The target is a multi-ubiquitin domain-containing protein from Mesorhizobium.

Target sequence: MAKEDHPKFSINIDGVHIEATSESMTGAELKQLAAKDQQYQLFLEGHGHDADRQIGDNEAVTLKNGMHFYTVPPATFG

Starting nanobody, numbered sequentially along the chain: EVQLVESGGGLVQPGGSLRLSCAASGFTSDTKSMGWFRQAPGQEREFVALIILSIDVGDYSDSARGRFTISRDNAKNTVYLQMNSLKPEDTGVYFCAASTYGRSTLPENYAYWGQGTQVTVSS

Co-folded model of the target and the binder:
């Protein structure tokens, strides 16, 4: 019974609403959830004046409702 | 309040170039990206290009990639769309828009819109 608690987290990746059922996901898992190529860089948007933060593939993120992420393909600076 | 004013539209022959400008006023830290959308008669607004303001990185629709370049002038809060190798299919009203999302190609995620500037590519 205690193991059936699967909270949902409403997040956004590249402008797409996604419901996640895990409270902790890595950057690689987030990209997979959004059907994005693993070569893309994942960023977590900062709030207000806070800077955006790049999320490593193995870096665990504690999900909260309202988090916004975006991806950047490799070599997009051109 | 964010206000967006587009300019630079006009009539141009196929293969020609135009540079659109979007002057923004009232920019806040809540604005995370700016983009260009276009709309032909009877069509939905179509994503063309965006710029992620925090990292100064542009992204493009498949039809724009390789022909269009989005950039900005930090000093003037102005975003530009350089359009080269224009085709009749590029004809439409081009809208500048601003979003609180860092990256989105969906018009419903853009909170602020300009009035649009007409681009016509015709012989």
């Amino acid at each position: 019974m205690a193991k059936e608690d699967h909270p949902k987290f409403s997040i956004n990746i590249d402008g797409v609403h996604i419901e996640a059922t895990s409270e902790s996901m890595t950057g690689a898992e987030l990209k997979q959830l959004a059907a994005k190529d693993q070569q893309y860089q994942l960023f977590l948007e900062g709030h207000g004046h806070d800077a955006d933060r790049q999320i490593g593939d193995n870096e665990a993120v504690t999900l909260k409702n309202g988090m916004h992420f975006y991806t950047v393909p490799p070599a997009t600076f051109g | 309040e964010v206000q967006l004013v587009e300019s630079g539209g006009g009539l141009v022959q196929p293969g020609g170039s135009l540079r659109l400008s979007c002057a923004a006023s009232g920019f806040t830290s809540d604005t995370k990206s700016m983009g260009w959308f276009r709309q032909a008669p009877g069509q939905e607004r179509e994503f063309v290009a965006l710029i992620i303001l925090s990292i100064d990185v542009g992204d493009y629709s498949d039809s724009a990639r390789g022909r269009f370049t989005i950039s900005r002038d930090n000093a003037k809060n102005t975003v530009y769309l350089q359009m080269n190798s224009l085709k009749p299919e590029d004809t439409g009203v081009y809208f500048c828009a601003a979003s609180t999302y860092g990256r989105s190609t969906l018009p419903e995620n853009y909170a602020y819109w300009g009035q649009g500037t007409q681009v016509t590519v015709s012989s």

Every structure and every change in binding described here is a computed prediction, not a measurement.

What happens when the nanobody's CDR3 loop takes the substitution arginine 103 to serine?

Result: The variant ranks far lower than the starting design. Arg103 forms a salt bridge with target Asp14, rests against target Tyr70 and shares a backbone hydrogen bond with target Gly15. With serine, no reliable binding pose emerges, perhaps because nothing compensates for the lost charge and packing.

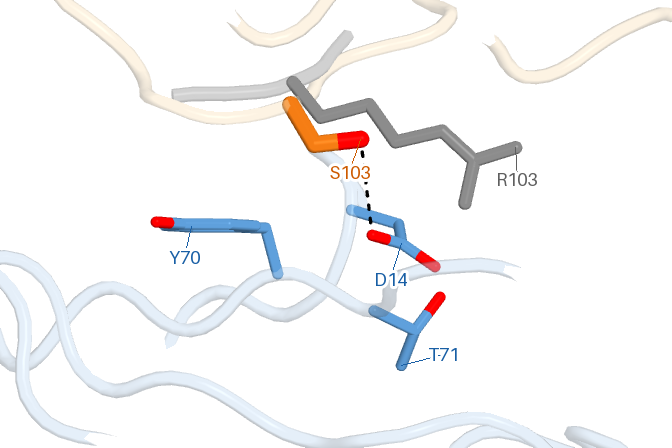
Arginine 103 to serine, with the old side chain in gray, the new one in orange, and target Asp14, Tyr70 and Thr71 in blue. Throughout, dashed lines are the polar contacts of just the one model drawn; the text follows the consensus of the predictions, so the two can differ.

How does asparagine 109 to valine, also in CDR3, fare?

Result: It underperforms in silico. Asn109 hydrogen-bonds to the backbone of target Gly15, which valine's hydrocarbon side chain cannot do. The variant's placement is uncertain, so that explanation is tentative.

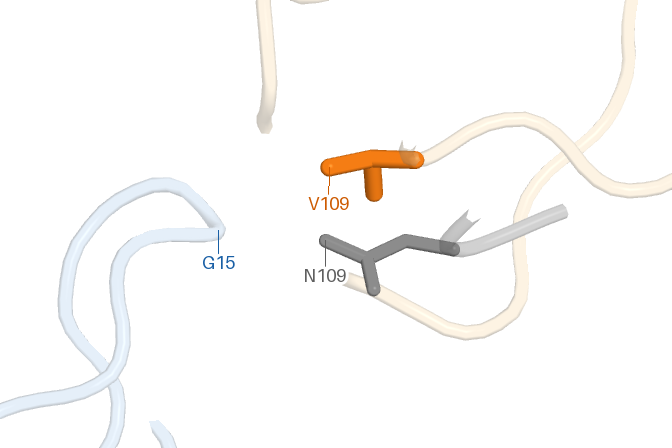
Asparagine 109 to valine, beside target Gly15.

What about pairing tyrosine 101 to asparagine with leucine 106 to lysine in CDR3?

Result: The pair is predicted to be strongly deleterious. Tyr101 lies against target Asn12 and His68, while Leu106 only grazes target Gly15. Losing the aromatic ring is a plausible cause, but the variant has no dependable pose and the substitutions are not separated.

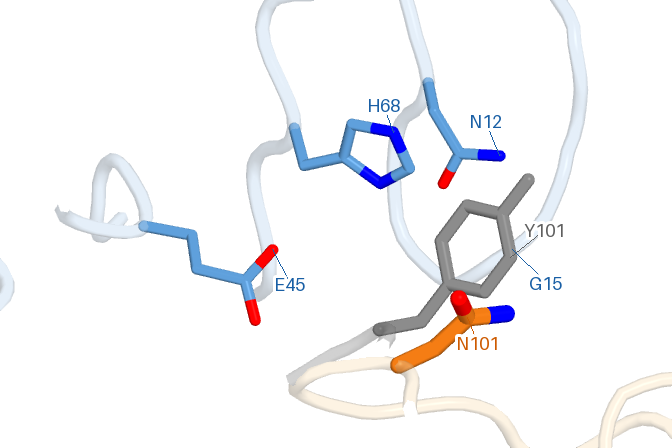
Tyrosine 101 to asparagine, among target Asn12, Gly15, Glu45 and His68.

What if glycine 102 to alanine accompanies arginine 103 to serine in CDR3?

Result: This variant scores above the start and becomes the parent sequence, the design on which further substitutions build. Gly102's backbone hydrogen bond to target Glu45 gives way to Ala102 packing against target Tyr70, and Ser103 makes only light contacts.

The pose also shifts. Binder Lys32 trades a hydrogen bond to the backbone of target Gly46 for a salt bridge with target Glu45. Binder Asp59 hydrogen-bonds to target Tyr40 and meets target Pro73, while binder Ile55 leaves target Tyr70. Since serine alone fares badly, alanine makes the difference in this setting, possibly because its methyl group and stiffer backbone favor the new pose.

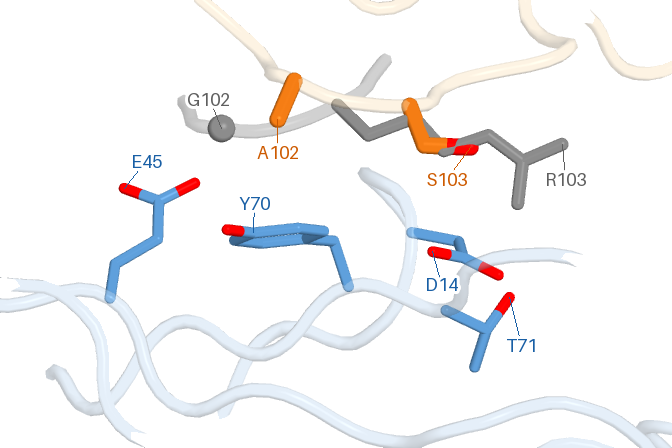
Glycine 102 to alanine and arginine 103 to serine, with target Asp14, Glu45, Tyr70 and Thr71.

How does serine 103 to arginine do alongside leucine 106 to tyrosine?

Result: The variant ranks lower than the parent sequence. Arg103 regains its salt bridge with target Asp14 but sits near the like charge of target Lys36, and Tyr106 merely brushes target Val16. The pose moves, and binder Asp59 loses its hydrogen bond to target Tyr40. Either substitution could be responsible.

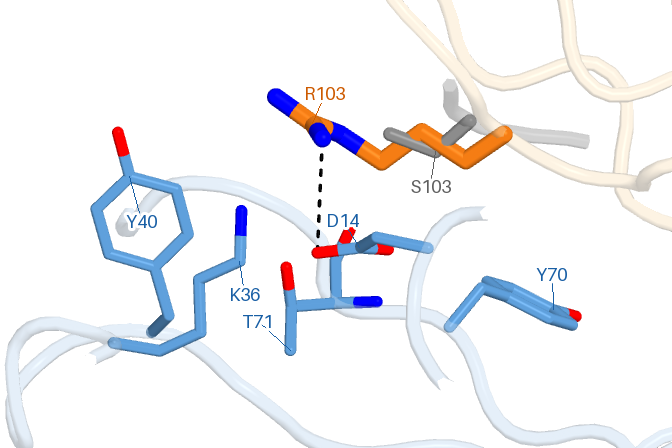
Serine 103 to arginine, with target Asp14, Lys36, Tyr40, Tyr70 and Thr71.

Does proline 107 to valine in CDR3 make a difference?

Result: It is predicted to be beneficial, and Val107 joins the parent sequence. Neither residue touches the target consistently, so contacts do not explain the gain. Removing proline's backbone constraint may let the loop settle differently.

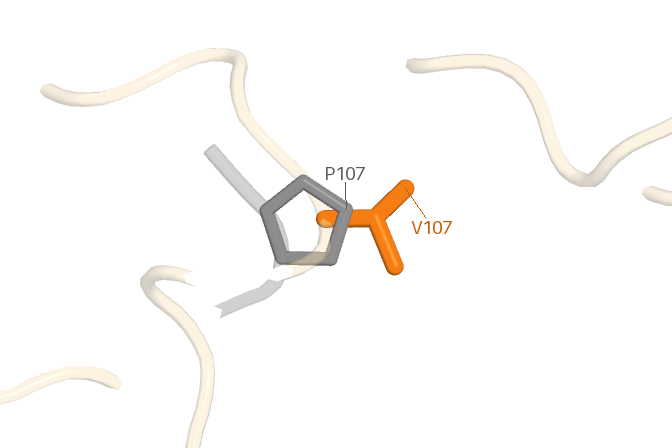
Proline 107 to valine, with no target residue close enough to draw.

What does asparagine 109 to aspartate do?

Result: The variant scores far below the parent sequence. Asparagine's amide can donate a hydrogen bond to the backbone of target Gly15. Aspartate cannot, and it would bring a negative charge near target Asp14, which may be why no convincing pose is found.

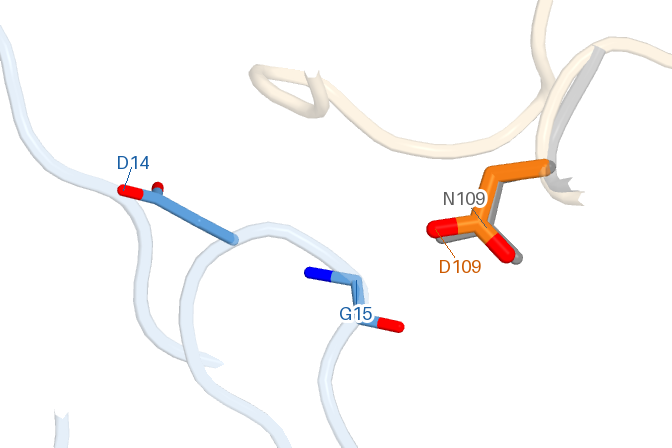
Asparagine 109 to aspartate, overlaid on the parent's pose near target Asp14 and Gly15.

How about serine 104 to histidine in CDR3?

Result: It underperforms badly in silico. Ser104 just skims target Asp14, and the histidine variant cannot be placed reliably. A bulky ring may not fit here, although the light original contact offers little evidence.

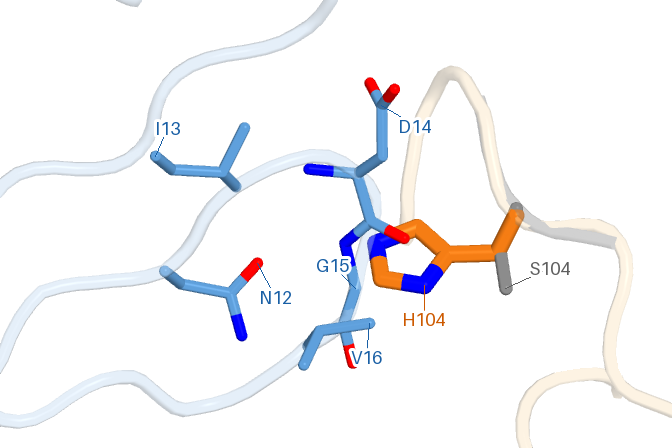
Serine 104 to histidine, overlaid on the parent's pose beside target Asn12 through Val16.

In CDR2, what comes of valine 57 to leucine?

Result: The substitution is predicted to be highly deleterious. Val57 nestles against target Val72 and Pro73, whereas leucine keeps only Val72. Binder Ile55 also loses target Val72, and binder Asp59 loses target Tyr40. Despite new contacts elsewhere, the longer side chain seems to disturb a close fit.

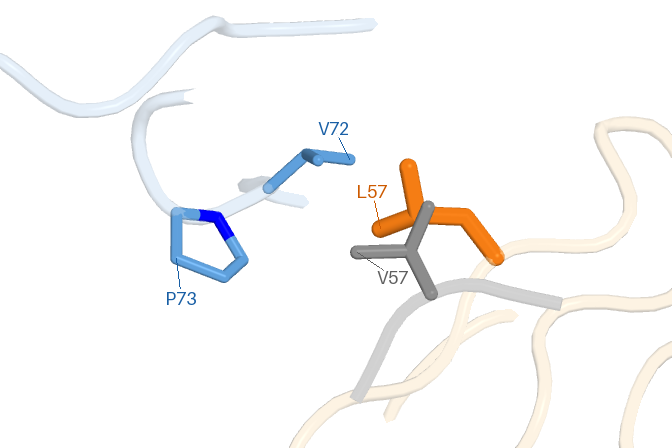
Valine 57 to leucine, against target Val72 and Pro73.

And lysine 32 to asparagine, in CDR1?

Result: This variant ranks much lower. Lys32 lies along target Glu45 and forms a salt bridge with it. Asparagine is shorter and uncharged, and the variant lacks a trustworthy pose, suggesting that the charge pair helps anchor the nanobody.

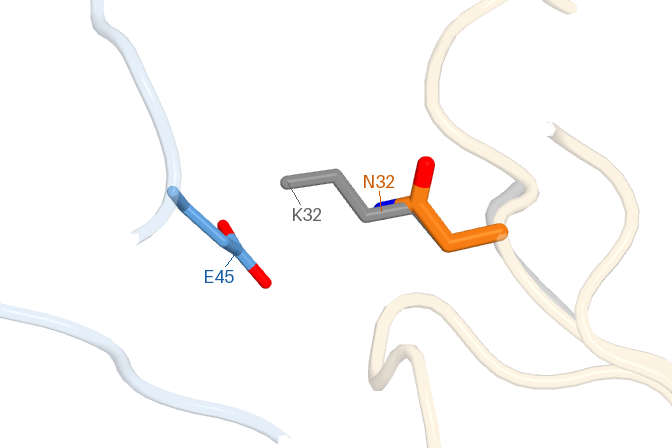
Lysine 32 to asparagine, overlaid on the parent's pose at target Glu45.

What is the effect of serine 54 to lysine in CDR2?

Result: It outperforms the parent sequence in silico and is carried forward. Ser54 hardly reaches target Tyr70 in the parent, while Lys54 forms a salt bridge with target Asp52. A long, positive side chain appears well matched to this acidic spot.

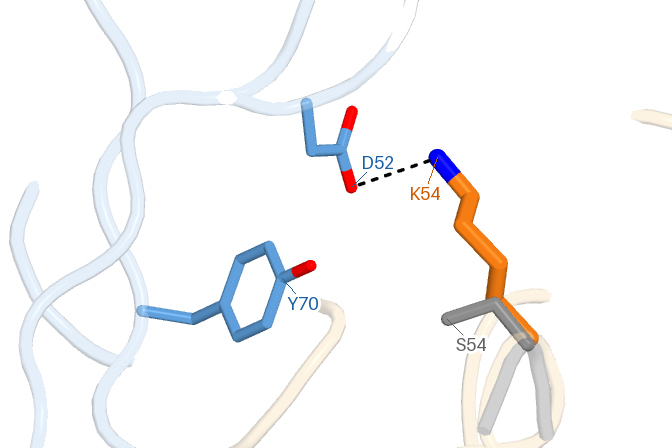
Serine 54 to lysine, with target Asp52 and Tyr70.

With binder Lys54 in place, how does serine 104 to histidine fare?

Result: Again it scores far below the parent sequence. Serine lightly touches target Asp14 and Gly15, and histidine leaves the pose unresolved. The repeat supports the idea that this position has little room.

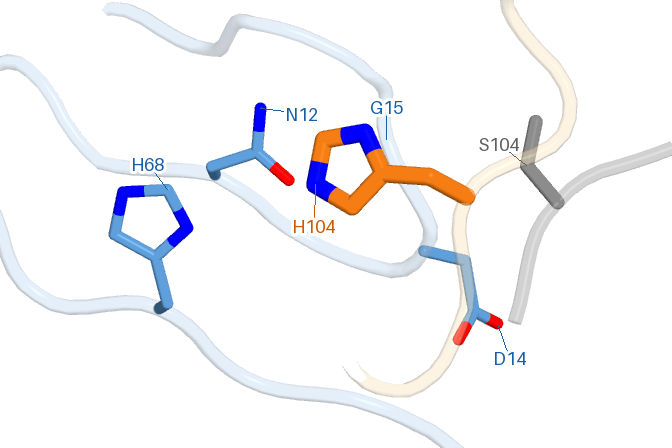
Serine 104 to histidine, near target Asn12, Asp14, Gly15 and His68.

What follows from isoleucine 55 to glycine in CDR2?

Result: The variant ranks far lower. Ile55 presses against target Val72, whereas glycine makes no lasting contact. Binder Ile52 now packs against that valine, but apparently cannot make up for the missing hydrophobic side chain or a floppier loop.

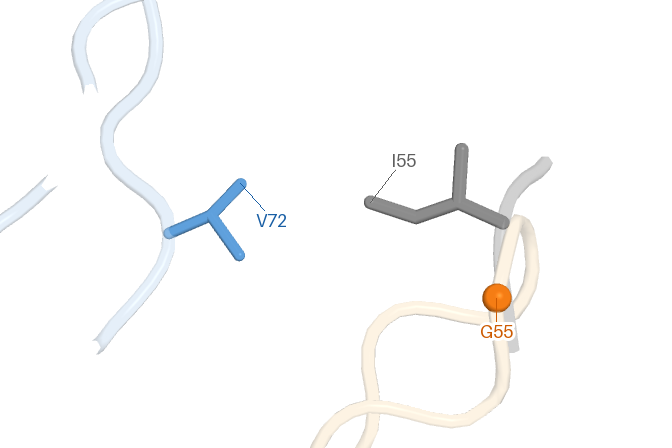
Isoleucine 55 to glycine, beside target Val72.

How do isoleucine 52 to valine in CDR2 and leucine 106 to threonine in CDR3 work together?

Result: They are predicted to be deleterious. Binder Val52 packs against target Tyr70, where isoleucine only skirted target Thr71 and Val72, and Thr106 loses leucine's faint touch on target Val16. Other contacts form, but binder Val57 leaves target Pro73. That loss may matter, though it cannot be assigned to either substitution.

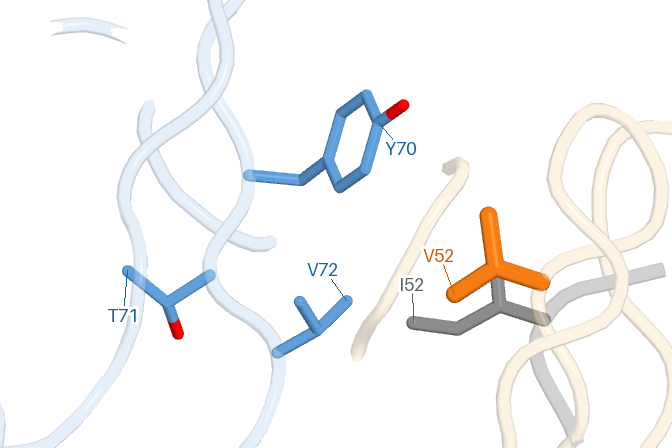
Isoleucine 52 to valine, with target Tyr70, Thr71 and Val72.

What if lysine 54 to serine is combined with glycine 58 to alanine in CDR2?

Result: The combination underperforms by a wide margin in silico. The salt bridge to target Asp52 becomes a hydrogen bond, and Ala58, like glycine, scarcely meets target Pro73. Binder Ile55 and Val57 lose their packing on target Val72 and Pro73 respectively, and binder Asp59 loses its hydrogen bond to target Tyr40. The missing charge probably contributes, and alanine may also reshape the loop.

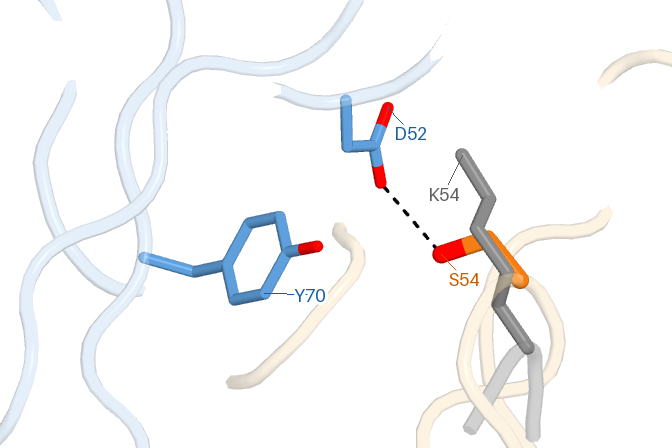
Lysine 54 to serine, with target Asp52 and Tyr70.

Where does asparagine 109 to threonine land?

Result: It is predicted to be neutral, and the parent sequence keeps asparagine. Threonine still sits against target Gly15 but drops the hydrogen bond. Binder Ser103 and Ser104 gain hydrogen bonds to the backbone of target Thr71 and Asp14 respectively, which may compensate.

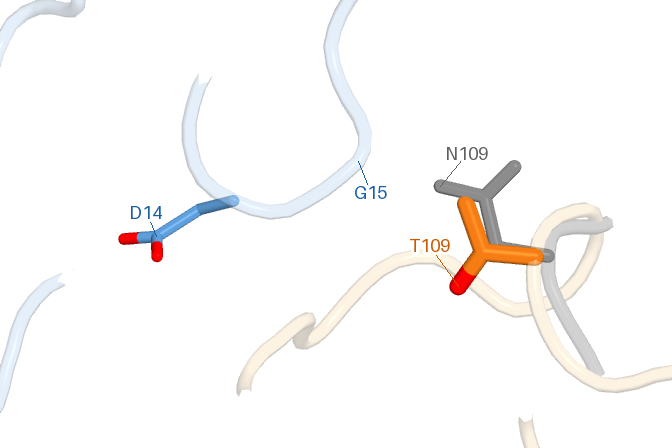
Asparagine 109 to threonine, near target Asp14 and Gly15.

What happens with tyrosine 101 to leucine?

Result: The variant scores far below the parent sequence. Tyr101 covers target Asn12 and Gly15, while leucine makes only glancing contact with target Gly15 and His68. A broad, flat ring likely suits this surface better than a branched side chain.

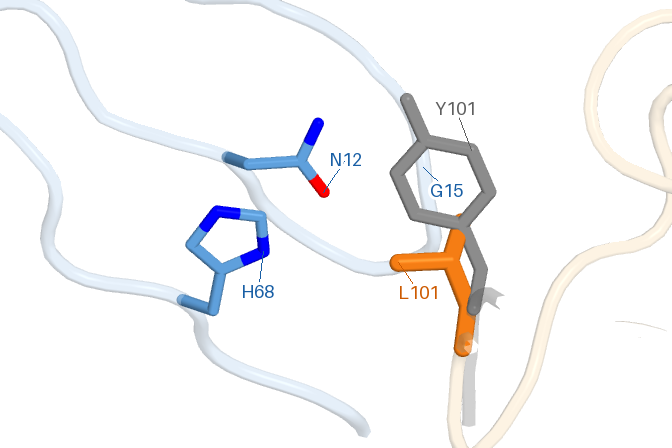
Tyrosine 101 to leucine, with target Asn12, Gly15 and His68.

How does isoleucine 55 to asparagine compare?

Result: It ranks lower than the parent sequence. Packing against target Val72 dwindles to a light touch, as might be expected of a polar amide facing a hydrophobic side chain. The penalty is smaller than with glycine, perhaps because some bulk remains.

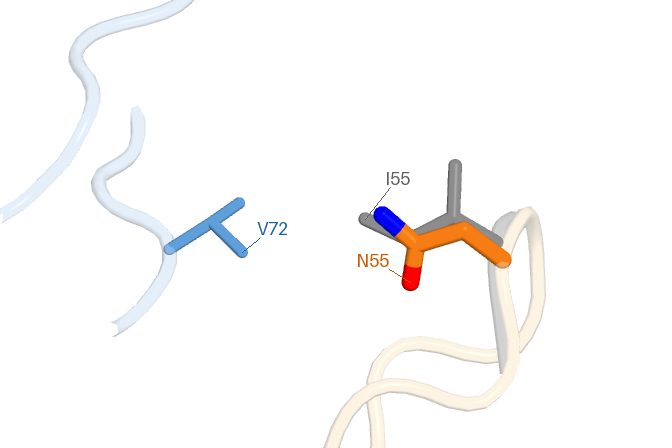
Isoleucine 55 to asparagine, beside target Val72.

The best design overall carries glycine 102 to alanine, arginine 103 to serine, proline 107 to valine and serine 54 to lysine. It ranks far higher than the start in silico, with moderate confidence in its modelled interface.

Final sequence: EVQLVESGGGLVQPGGSLRLSCAASGFTSDTKSMGWFRQAPGQEREFVALIILKIDVGDYSDSARGRFTISRDNAKNTVYLQMNSLKPEDTGVYFCAASTYASSTLVENYAYWGQGTQVTVSS

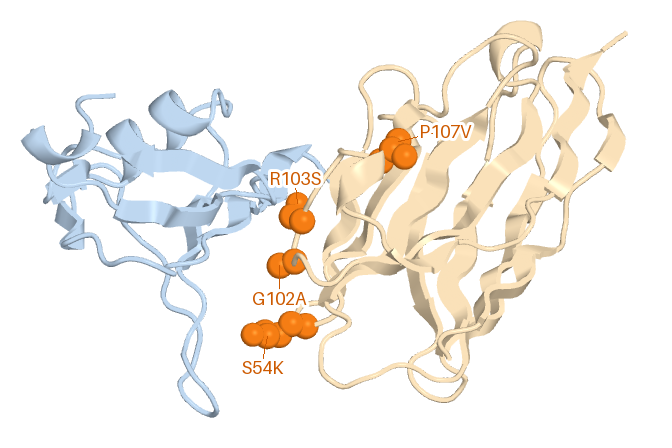
The whole final complex, with the target in pale blue, the binder in pale orange and the side chains that differ from the start as orange spheres.

For this target, the predictions favor long, positive side chains at binder positions 32 and 54, facing target Glu45 and Asp52. They favor closely fitted hydrophobic residues in CDR2, with Ile55 on target Val72 and Val57 on target Val72 and Pro73, supported by binder Asp59 hydrogen-bonding to target Tyr40.

In CDR3, they favor an aromatic Tyr101 over target Asn12 and Gly15, a small Ala102 against target Tyr70 in combination with binder Ser103, and an uncharged polar residue, asparagine or threonine, at position 109 beside target Gly15. Valine is preferred to proline at binder position 107, without any steady contact.

On the binder, the predictions argue against removing either lysine's charge, putting glycine or asparagine at 55, lengthening Val57, giving up the ring at 101, placing a bulky histidine at 104, or using valine or aspartate at 109.